# Antibody substitutions against a Didymodactylos carnosus protein

The target is a cytoplasmic protein from Didymodactylos carnosus, possibly a single domain of it: MNGLHPKKKIFLLYYSMAVKWTLQTLIAAHSHCQKNKVEILQSTLCGCIQCLAQFEPGEIFDWSDDQETAMCPLCDGSNSVIGNASHYPVENVEFLQMMKDKWFDQQYQ

The starting antibody Fv, numbered sequentially along each chain: VH: EVQLQQSGAELVKAGASVKLSCPASGLTSTENFAHWVKQRPEQGLEWIGRIYPGNGNTKFDPKFQGKATITADTSSNTAYLQLSSLTSEDTAVYYCARGVNVDELYWGQGTTLTVSS VL: DIQMTQSSSSFSVSLGDRVTITCKATEDPIIYLAWYQQKPGSAPRLLISGASTLQTGVPSRFSGSGSGKDYTLSITSLQTEDVATYYCQQYNGHSRTFGGGTKLEIK

The predicted pose of the binder on its target:
């Protein structure tokens, strides 16, 4: 397990919870957090990898990148919203937490 | 087994304020939205607003801005609706509903508020 | 905000009828539209979400359809337990708005 920042926390998280998703999976899932309007509108549930909230697509009001990227309705995060039409397990808070740990630092909530 | 046990009926004078409560059990206190819905006698449903208890984020229907305040206490898993400057138009049943999305909302039994002159 | 209009406030119906209730939006809710059933003294019960997705435990005689600004709830072969008030609700954006409701009454 090779996290960047914070490397020690990512390592301990994987060992304490058993490894559930590979680094390759977390990298692939991240590409679904931008330019995702079509996929979001095909989804029934979204998750935010910045604040860990789960919500339905209808909660989304603001879009960035010329109305193509969803913004989180709860924390205003850009590039942080992923819908379940991506086939990633957005309903699983542990998945969202591992995405947060990979892509955001610990000082962010 | 999710349970929402809304507070009991209220009789309050016009001009006063009231705070209605919706304690919940069987669901997480921070990850489930709390919605409030108004229904006047013999009339339809009106969405008032909702809170995300995890960070206190709220949204309101414009008709209720300035009238309604929604708060949550995560330690008691309770959502609150406060209504100010009560008038006869506020006489209604108030429902709370808790959940992540429309498909998984759990509804309380409703609280009857009667505003007297 | 998107406003919802149900043109009929009540219908007189007979058992076994096909009943159609319509709901019009002022702006396209992009299929984020629900149908609720409410009986006197009870909280609303969700029947359909996403314009057409039937909820678990709801009889298959209920169906939803529509797109854009026009949405329909259909009940085939009306049963006694279907006597209730029906509301549409849009849930797209900053607010959630209900239609005015349509009450079904047996002739």
């Amino acid at each position: 397990m090779n996290g960047l920042h914070p490397k020690k926390k990512i390592f301990l998280l994987y060992y304490s919870m058993a490894v559930k998703w590979t680094l390759q999976t977390l990298i692939a899932a991240h590409s679904h957090c931008q330019k995702n309007k079509v996929e979001i509108l095909q989804s029934t549930l979204c998750g935010c990898i910045q604040c860990l909230a789960q919500f339905e697509p209808g909660e989304i009001f603001d879009w960035s990148d010329d109305q193509e990227t969803a913004m989180c309705p709860l924390c205003d995060g850009s590039n942080s919203v992923i819908g379940n039409a991506s086939h990633y397990p957005v309903e699983n808070v542990e998945f969202l937490q591992m995405m947060k740990d990979k892509w955001f630092d610990q000082q962010y909530q | 087994e999710v349970q929402l046990q809304q507070s009991g009926a209220e009789l309050v004078k016009a001009g006063a304020s009231v705070k209605l409560s919706c304690p919940a059990s069987g669901l997480t206190s921070t990850e489930n939205f709390a919605h409030w819905v108004k229904q006047r006698p013999e009339q339809g449903l009106e969405w008032i607003g909702r809170i995300y208890p995890g960070n206190g984020n709220t949204k309101f229907d414009p008709k209720f801005q300035g009238k309604a305040t929604i708060t949550a206490d995560t330690s008691s898993n309770t959502a609150y609706l406060q209504l100010s400057s009560l008038t006869s138009e506020d006489t209604a049943v108030y429902y709370c509903a808790r959940g992540v999305n429309v498909d998984e909302l759990y509804w309380g039994q409703g609280t009857t508020l009667t505003v007297s002159s | 905000d998107i406003q919802m209009t149900q043109s009929s406030s009540s219908f007189s119906v007979s058992l076994g009828d096909r009943v159609t209730i319509t709901c019009k939006a002022t702006e396209d809710p992009i299929i984020y539209l629900a149908w609720y059933q409410q009986k006197p003294g009870s909280a609303p019960r969700l029947l359909i979400s996403g314009a057409s997705t039937l909820q678990t435990g709801v009889p298959s005689r209920f169906s939803g359809s529509g797109s854009g600004k026009d949405y329909t709830l259909s009940i085939t072969s009306l049963q006694t337990e279907d006597v209730a008030t029906y509301y549409c609700q849009q849930y797209n954006g900053h607010s959630r708005t209900f239609g005015g409701g349509t009450k079904l009454e047996i002739k």

Every structure and change in binding described here is a computed prediction rather than a measurement.

## Trial 1: heavy-chain Glu31Asn

What happens when heavy-chain Glu31Asn puts a shorter, neutral side chain in CDR-H1?

Result: The substitution is predicted to be advantageous and enters the baseline. Glu31 had no steady contact, whereas Asn31 hydrogen-bonds to target Gln54, plausibly because the two amides pair well. Heavy-chain Val100 also gains packing against target Leu45, and Asn101 a hydrogen bond to the target's Thr44 backbone.

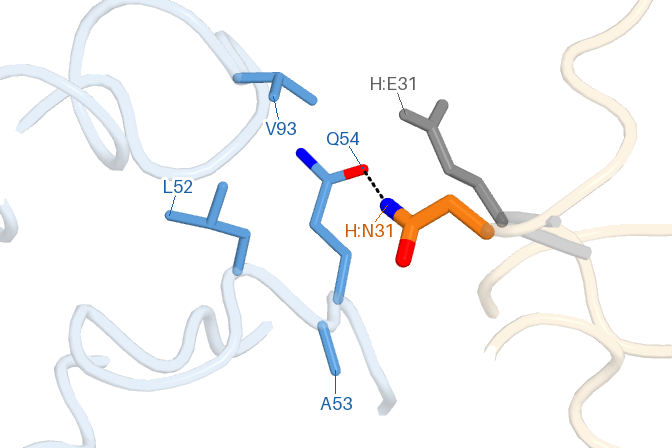
Heavy-chain Glu31Asn near target Gln54, with the old side chain gray, the new one orange and target residues blue. Each close-up shows one of several predicted models, with close polar atoms joined by dashes; only those that persist from model to model count as bonds in the text.

## Trial 2: light-chain Tyr32Phe and Gly93Asn

How do light-chain Tyr32Phe in CDR-L1 and Gly93Asn in CDR-L3 fare together?

Result: The predicted effect is positive, and both are carried forward. Phe32 still rests against target Leu41 and Pro57, but loses the tyrosine's Gly58 contact and hydrogen bond to the Leu41 backbone. Asn93 keeps glycine's backbone bond with target Gly58. These contacts do not explain the gain.

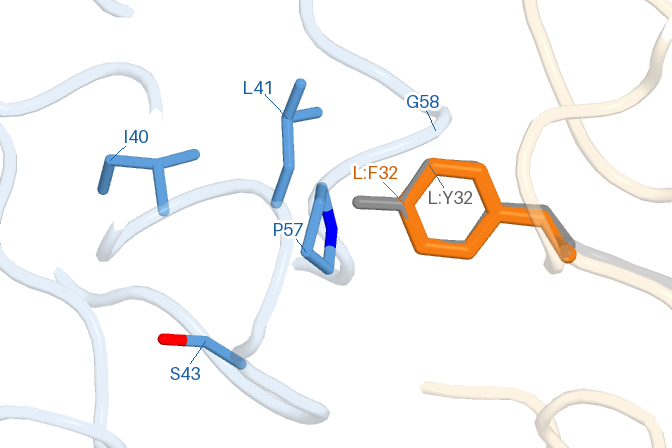
Light-chain Tyr32Phe beside target Leu41, Pro57 and Gly58.

## Trial 3: heavy-chain Phe33Ser and Asn55Asp

What follows from heavy-chain Phe33Ser in CDR-H1 and Asn55Asp in CDR-H2?

Result: The pair is predicted to be severely damaging, so the baseline stands. No reliable binding arrangement emerges. Phe33 lay against target Phe55, Glu59 and Leu74, a surface serine is probably too small to cover. Asn55 hydrogen-bonded to the target's Leu74 backbone, and aspartate lacks its donor group. Either could be responsible.

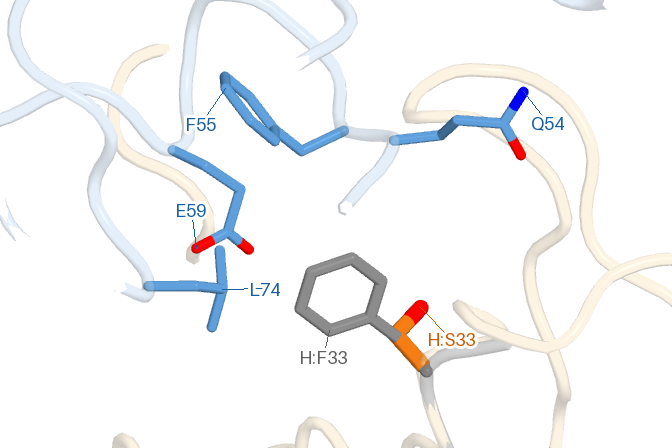
Heavy-chain Phe33Ser, laid onto the earlier design's pose, near target Phe55, Glu59 and Leu74.

## Trial 4: heavy-chain Val100Ile

What does the extra carbon of heavy-chain Val100Ile do in CDR-H3?

Result: The predicted effect is negative, and valine stays. Val100 touched target Leu45 and Gln54, while Ile100 touches only Leu45, which heavy-chain Asn101 no longer reaches. With these neighbors, the added bulk may unsettle the loop.

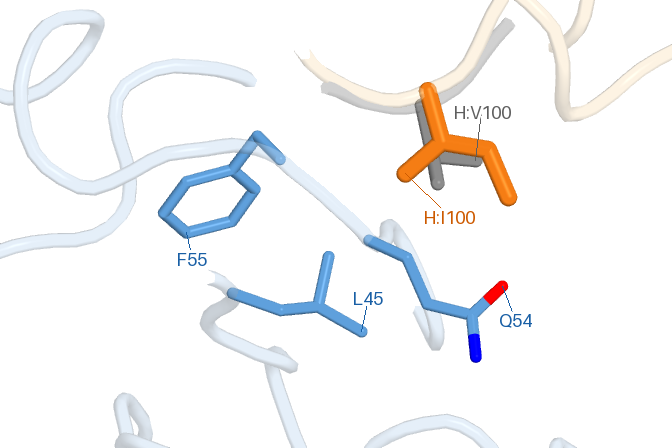
Heavy-chain Val100Ile near target Leu45, Gln54 and Phe55.

## Trial 5: heavy-chain Val102Asn and light-chain Asn92Leu

How does the design respond to heavy-chain Val102Asn in CDR-H3 with light-chain Asn92Leu in CDR-L3?

Result: This combination is predicted to be damaging and is set aside. Asn102 keeps valine's backbone hydrogen bond to target Glu56, and Leu92, like asparagine, only grazes target Gly58. The losses lie nearby: heavy-chain Val100 leaves target Gln54 and Asn101 leaves target Leu45, suggesting a disturbed CDR-H3.

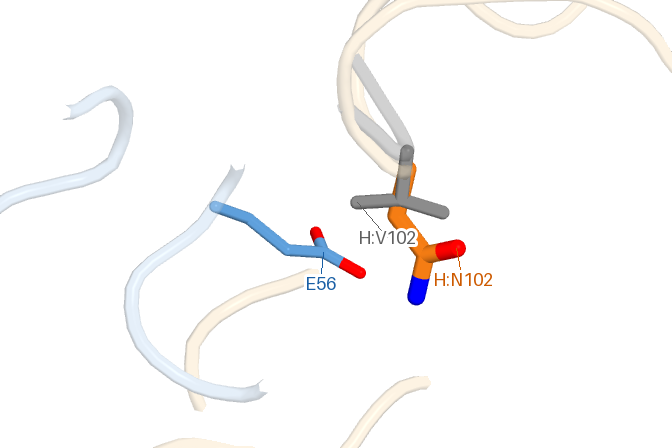
Heavy-chain Val102Asn beside target Glu56.

## Trial 6: heavy-chain Lys59Leu and Val102Tyr, light-chain His94Lys and Arg96His

What comes of heavy-chain Lys59Leu (CDR-H2) and Val102Tyr with light-chain His94Lys and Arg96His (CDR-L3)?

Result: The predicted effect is strongly negative, and none is kept. Leu59 meets target Glu59 and Leu74, where lysine had no steady partner. Tyr102 adds packing on target Glu56, and Lys94 reaches target Pro73 while retaining Phe61. However, Arg96 formed salt bridges with target Glu56 and Glu59, whereas the shorter, mostly neutral histidine contacts only Glu59, through a hydrogen bond and packing.

The antibody shifts: heavy-chain Phe33 trades target Glu59 and Leu74 for Leu45 and Glu56, and Asn31 loses its bond to target Gln54. The new contacts apparently cannot make up for these losses.

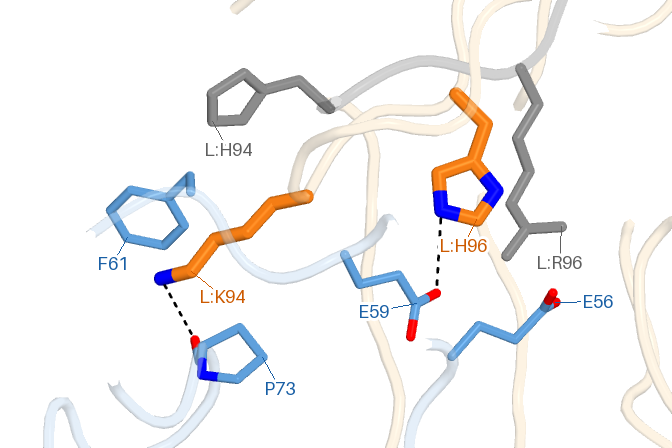
Light-chain His94Lys and Arg96His near target Glu56, Glu59, Phe61 and Pro73.

## Trial 7: heavy-chain Arg50Lys and Val102Leu

How do the conservative heavy-chain substitutions Arg50Lys in CDR-H2 and Val102Leu fare?

Result: They are predicted to be damaging, leaving the baseline unchanged. Lys50 preserves the salt bridge to target Glu59, and Leu102 the backbone bond to target Glu56. Yet light-chain Arg96 loses its Glu59 bridge, and heavy-chain Asn57 its contact with target Leu74. Arginine's broad charged group may organize this area better, though Leu102 could also contribute.

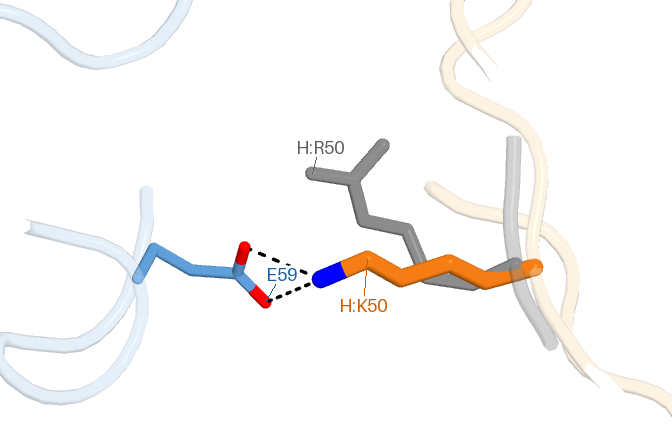
Heavy-chain Arg50Lys beside target Glu59.

## Trial 8: heavy-chain Phe33Ile, Tyr52Phe and Asp103Gln, light-chain Phe32Leu

What if heavy-chain Phe33Ile, Tyr52Phe (CDR-H2) and Asp103Gln (CDR-H3) join light-chain Phe32Leu?

Result: Severe damage is predicted, and all four are dropped. The complex cannot be modelled with confidence. Tyr52 had rested on target Ala53 and Leu74, while Asp103 only brushed target Thr44. Losing both phenylalanine rings may strip packing from the target's Phe55 and Leu41 patches at once, but no single cause is isolated.

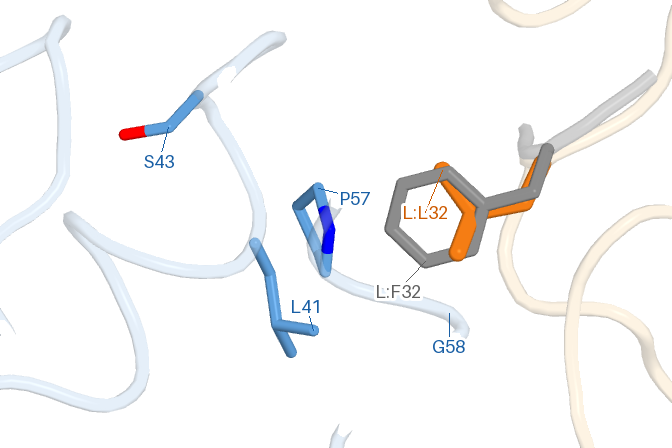
Light-chain Phe32Leu near target Leu41, Pro57 and Gly58.

## Trial 9: heavy-chain Lys59His and light-chain Asn92Ser

What is the effect of heavy-chain Lys59His with light-chain Asn92Ser?

Result: The pair is predicted to be tolerated, with little change, and the baseline remains. Neither lysine nor histidine holds a steady contact, and serine, like asparagine, merely skims target Gly58. There was probably little to lose.

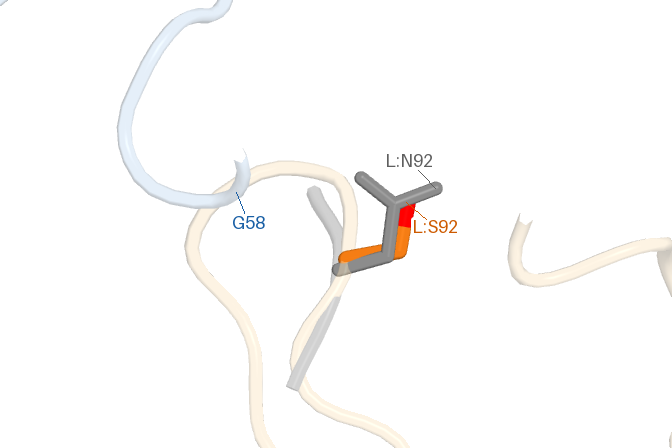
Light-chain Asn92Ser near target Gly58.

## Trial 10: heavy-chain Phe33Leu and Asn101Val

Where do heavy-chain Phe33Leu and, in CDR-H3, Asn101Val lead?

Result: The predicted effect is strongly negative, so neither is retained. Leu33 loses target Phe55 and Leu74 and scarcely reaches Glu59, suggesting that hydrophobicity cannot replace the ring's flat surface. Val101 keeps contact with target Leu45 and Glu56 but gives up the hydrogen bond to the Thr44 backbone.

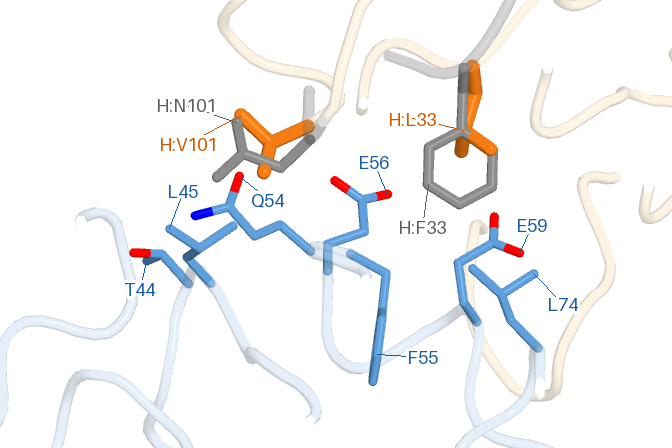
Heavy-chain Asn101Val and Phe33Leu near target Thr44, Leu45, Phe55 and Glu59.

## Trial 11: heavy-chain Asn31Arg and Phe33Ile

How does CDR-H1 take heavy-chain Asn31Arg with Phe33Ile?

Result: These are predicted to be highly damaging, and the baseline holds. Arg31 exchanges the bond to target Gln54 for one to the Leu52 backbone, and lies against target Leu52 and Val93. Ile33 has no steady contact, probably the greater cost. Heavy-chain Asn55, Val100 and Asn101 also lose contacts.

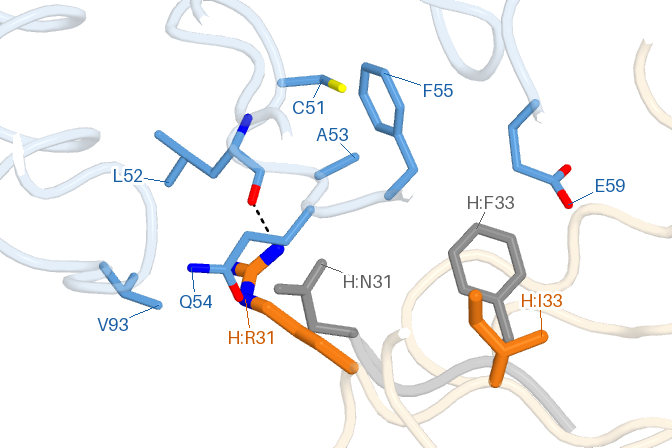
Heavy-chain Asn31Arg and Phe33Ile near target Leu52, Gln54, Phe55 and Val93.

## Trial 12: heavy-chain Asn31Trp and Phe33Ile

And if heavy-chain Asn31Trp accompanies Phe33Ile?

Result: Again the predicted effect is strongly negative, and both are discarded. Trp31 spreads over target Leu52, Ala53, Gln54 and Leu74 and hydrogen-bonds to the Leu52 backbone, while heavy-chain Ser29 takes over the bond to Gln54. Ile33 remains disengaged, and heavy-chain Tyr52, Asn55 and Val100 lose contacts. A ring at 31 seemingly cannot stand in for one at 33.

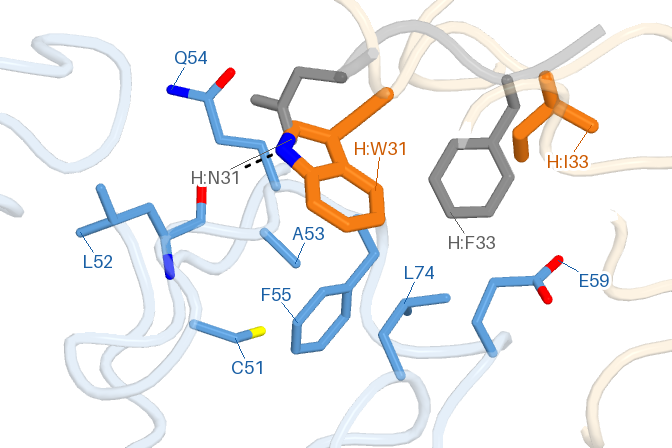
Heavy-chain Asn31Trp and Phe33Ile near target Leu52, Ala53, Gln54 and Leu74.

## Trial 13: heavy-chain Val100Ile and Asn101Val, light-chain Tyr91His and Asn92Phe

What happens when heavy-chain Val100Ile and Asn101Val meet light-chain Tyr91His and Asn92Phe in CDR-L3?

Result: The set is predicted to be advantageous and joins the baseline. His91 hydrogen-bonds to target Glu56, where tyrosine only packed. Phe92 reaches hydrophobic target Leu41, whereas asparagine just brushed Gly58. Ile100 keeps target Gln54 but leaves Leu45, while Val101 covers target Leu45 and Glu56 without the Thr44 bond. Since Ile100 alone was unfavorable, context evidently matters, and no single substitution can take the credit.

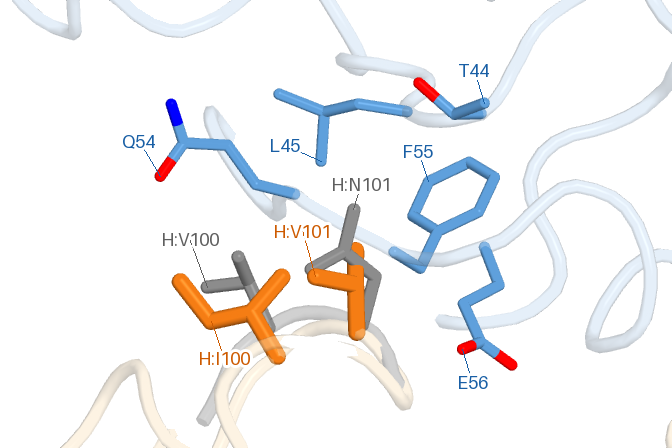
Heavy-chain Val100Ile and Asn101Val near target Leu45, Gln54 and Glu56.

## Trial 14: heavy-chain Arg50Ile

What does heavy-chain Arg50Ile do by itself?

Result: It is predicted to be severely damaging, and arginine stays. No dependable model of the complex remains. Isoleucine cannot form Arg50's salt bridge, so target Glu59 is presumably left without an important charged partner.

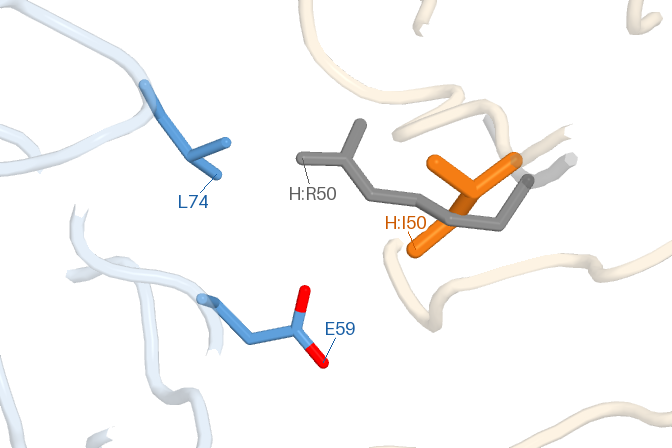
Heavy-chain Arg50Ile near target Glu59 and Leu74.

## Trial 15: heavy-chain Asn31Val and Phe33Leu

How do heavy-chain Asn31Val and Phe33Leu fare together?

Result: A strongly negative effect is predicted, and the baseline is kept. Val31 loses the hydrogen bond to target Gln54, and Leu33 retains only a glancing contact with target Glu59. Heavy-chain Ile100 now touches target Phe55, apparently too little to compensate.

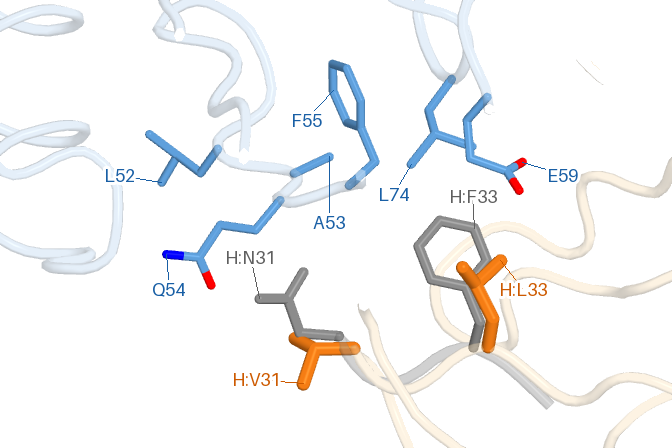
Heavy-chain Phe33Leu and Asn31Val near target Gln54, Phe55, Glu59 and Leu74.

## What this target wants from a binder

The best design combines trials 1, 2 and 13, and is predicted to bind far better than the start, with a confidently modelled interface: VH: EVQLQQSGAELVKAGASVKLSCPASGLTSTNNFAHWVKQRPEQGLEWIGRIYPGNGNTKFDPKFQGKATITADTSSNTAYLQLSSLTSEDTAVYYCARGIVVDELYWGQGTTLTVSS VL: DIQMTQSSSSFSVSLGDRVTITCKATEDPIIFLAWYQQKPGSAPRLLISGASTLQTGVPSRFSGSGSGKDYTLSITSLQTEDVATYYCQQHFNHSRTFGGGTKLEIK

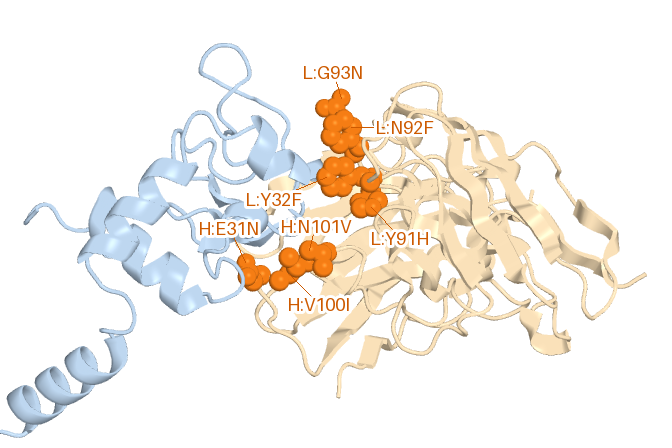
The final complex, with the target pale blue, the binder pale orange and side chains that differ from the start as orange spheres.

The predictions favor arginines at heavy-chain 50, facing target Glu59, and light-chain 96, bridging target Glu56 and Glu59. Light-chain His91 and the backbone of heavy-chain Val102 add hydrogen bonds to Glu56.

Around these charges, they favor aromatic packing: heavy-chain Phe33 against target Phe55 and Leu74, heavy-chain Tyr52 against target Ala53 and Leu74, and light-chain Phe32 and Phe92 against target Leu41. Small amides suit heavy-chain 31 and 55, bonding to target Gln54 and the Leu74 backbone. Heavy-chain Ile100 and Val101 are supported only together with light-chain His91 and Phe92.

The predictions argue against removing the charge at heavy-chain 50 or the ring at heavy-chain 33. Every variant lacking that ring fares far worse, although each carries other substitutions. They also discourage trading established salt bridges or packing for new contacts elsewhere.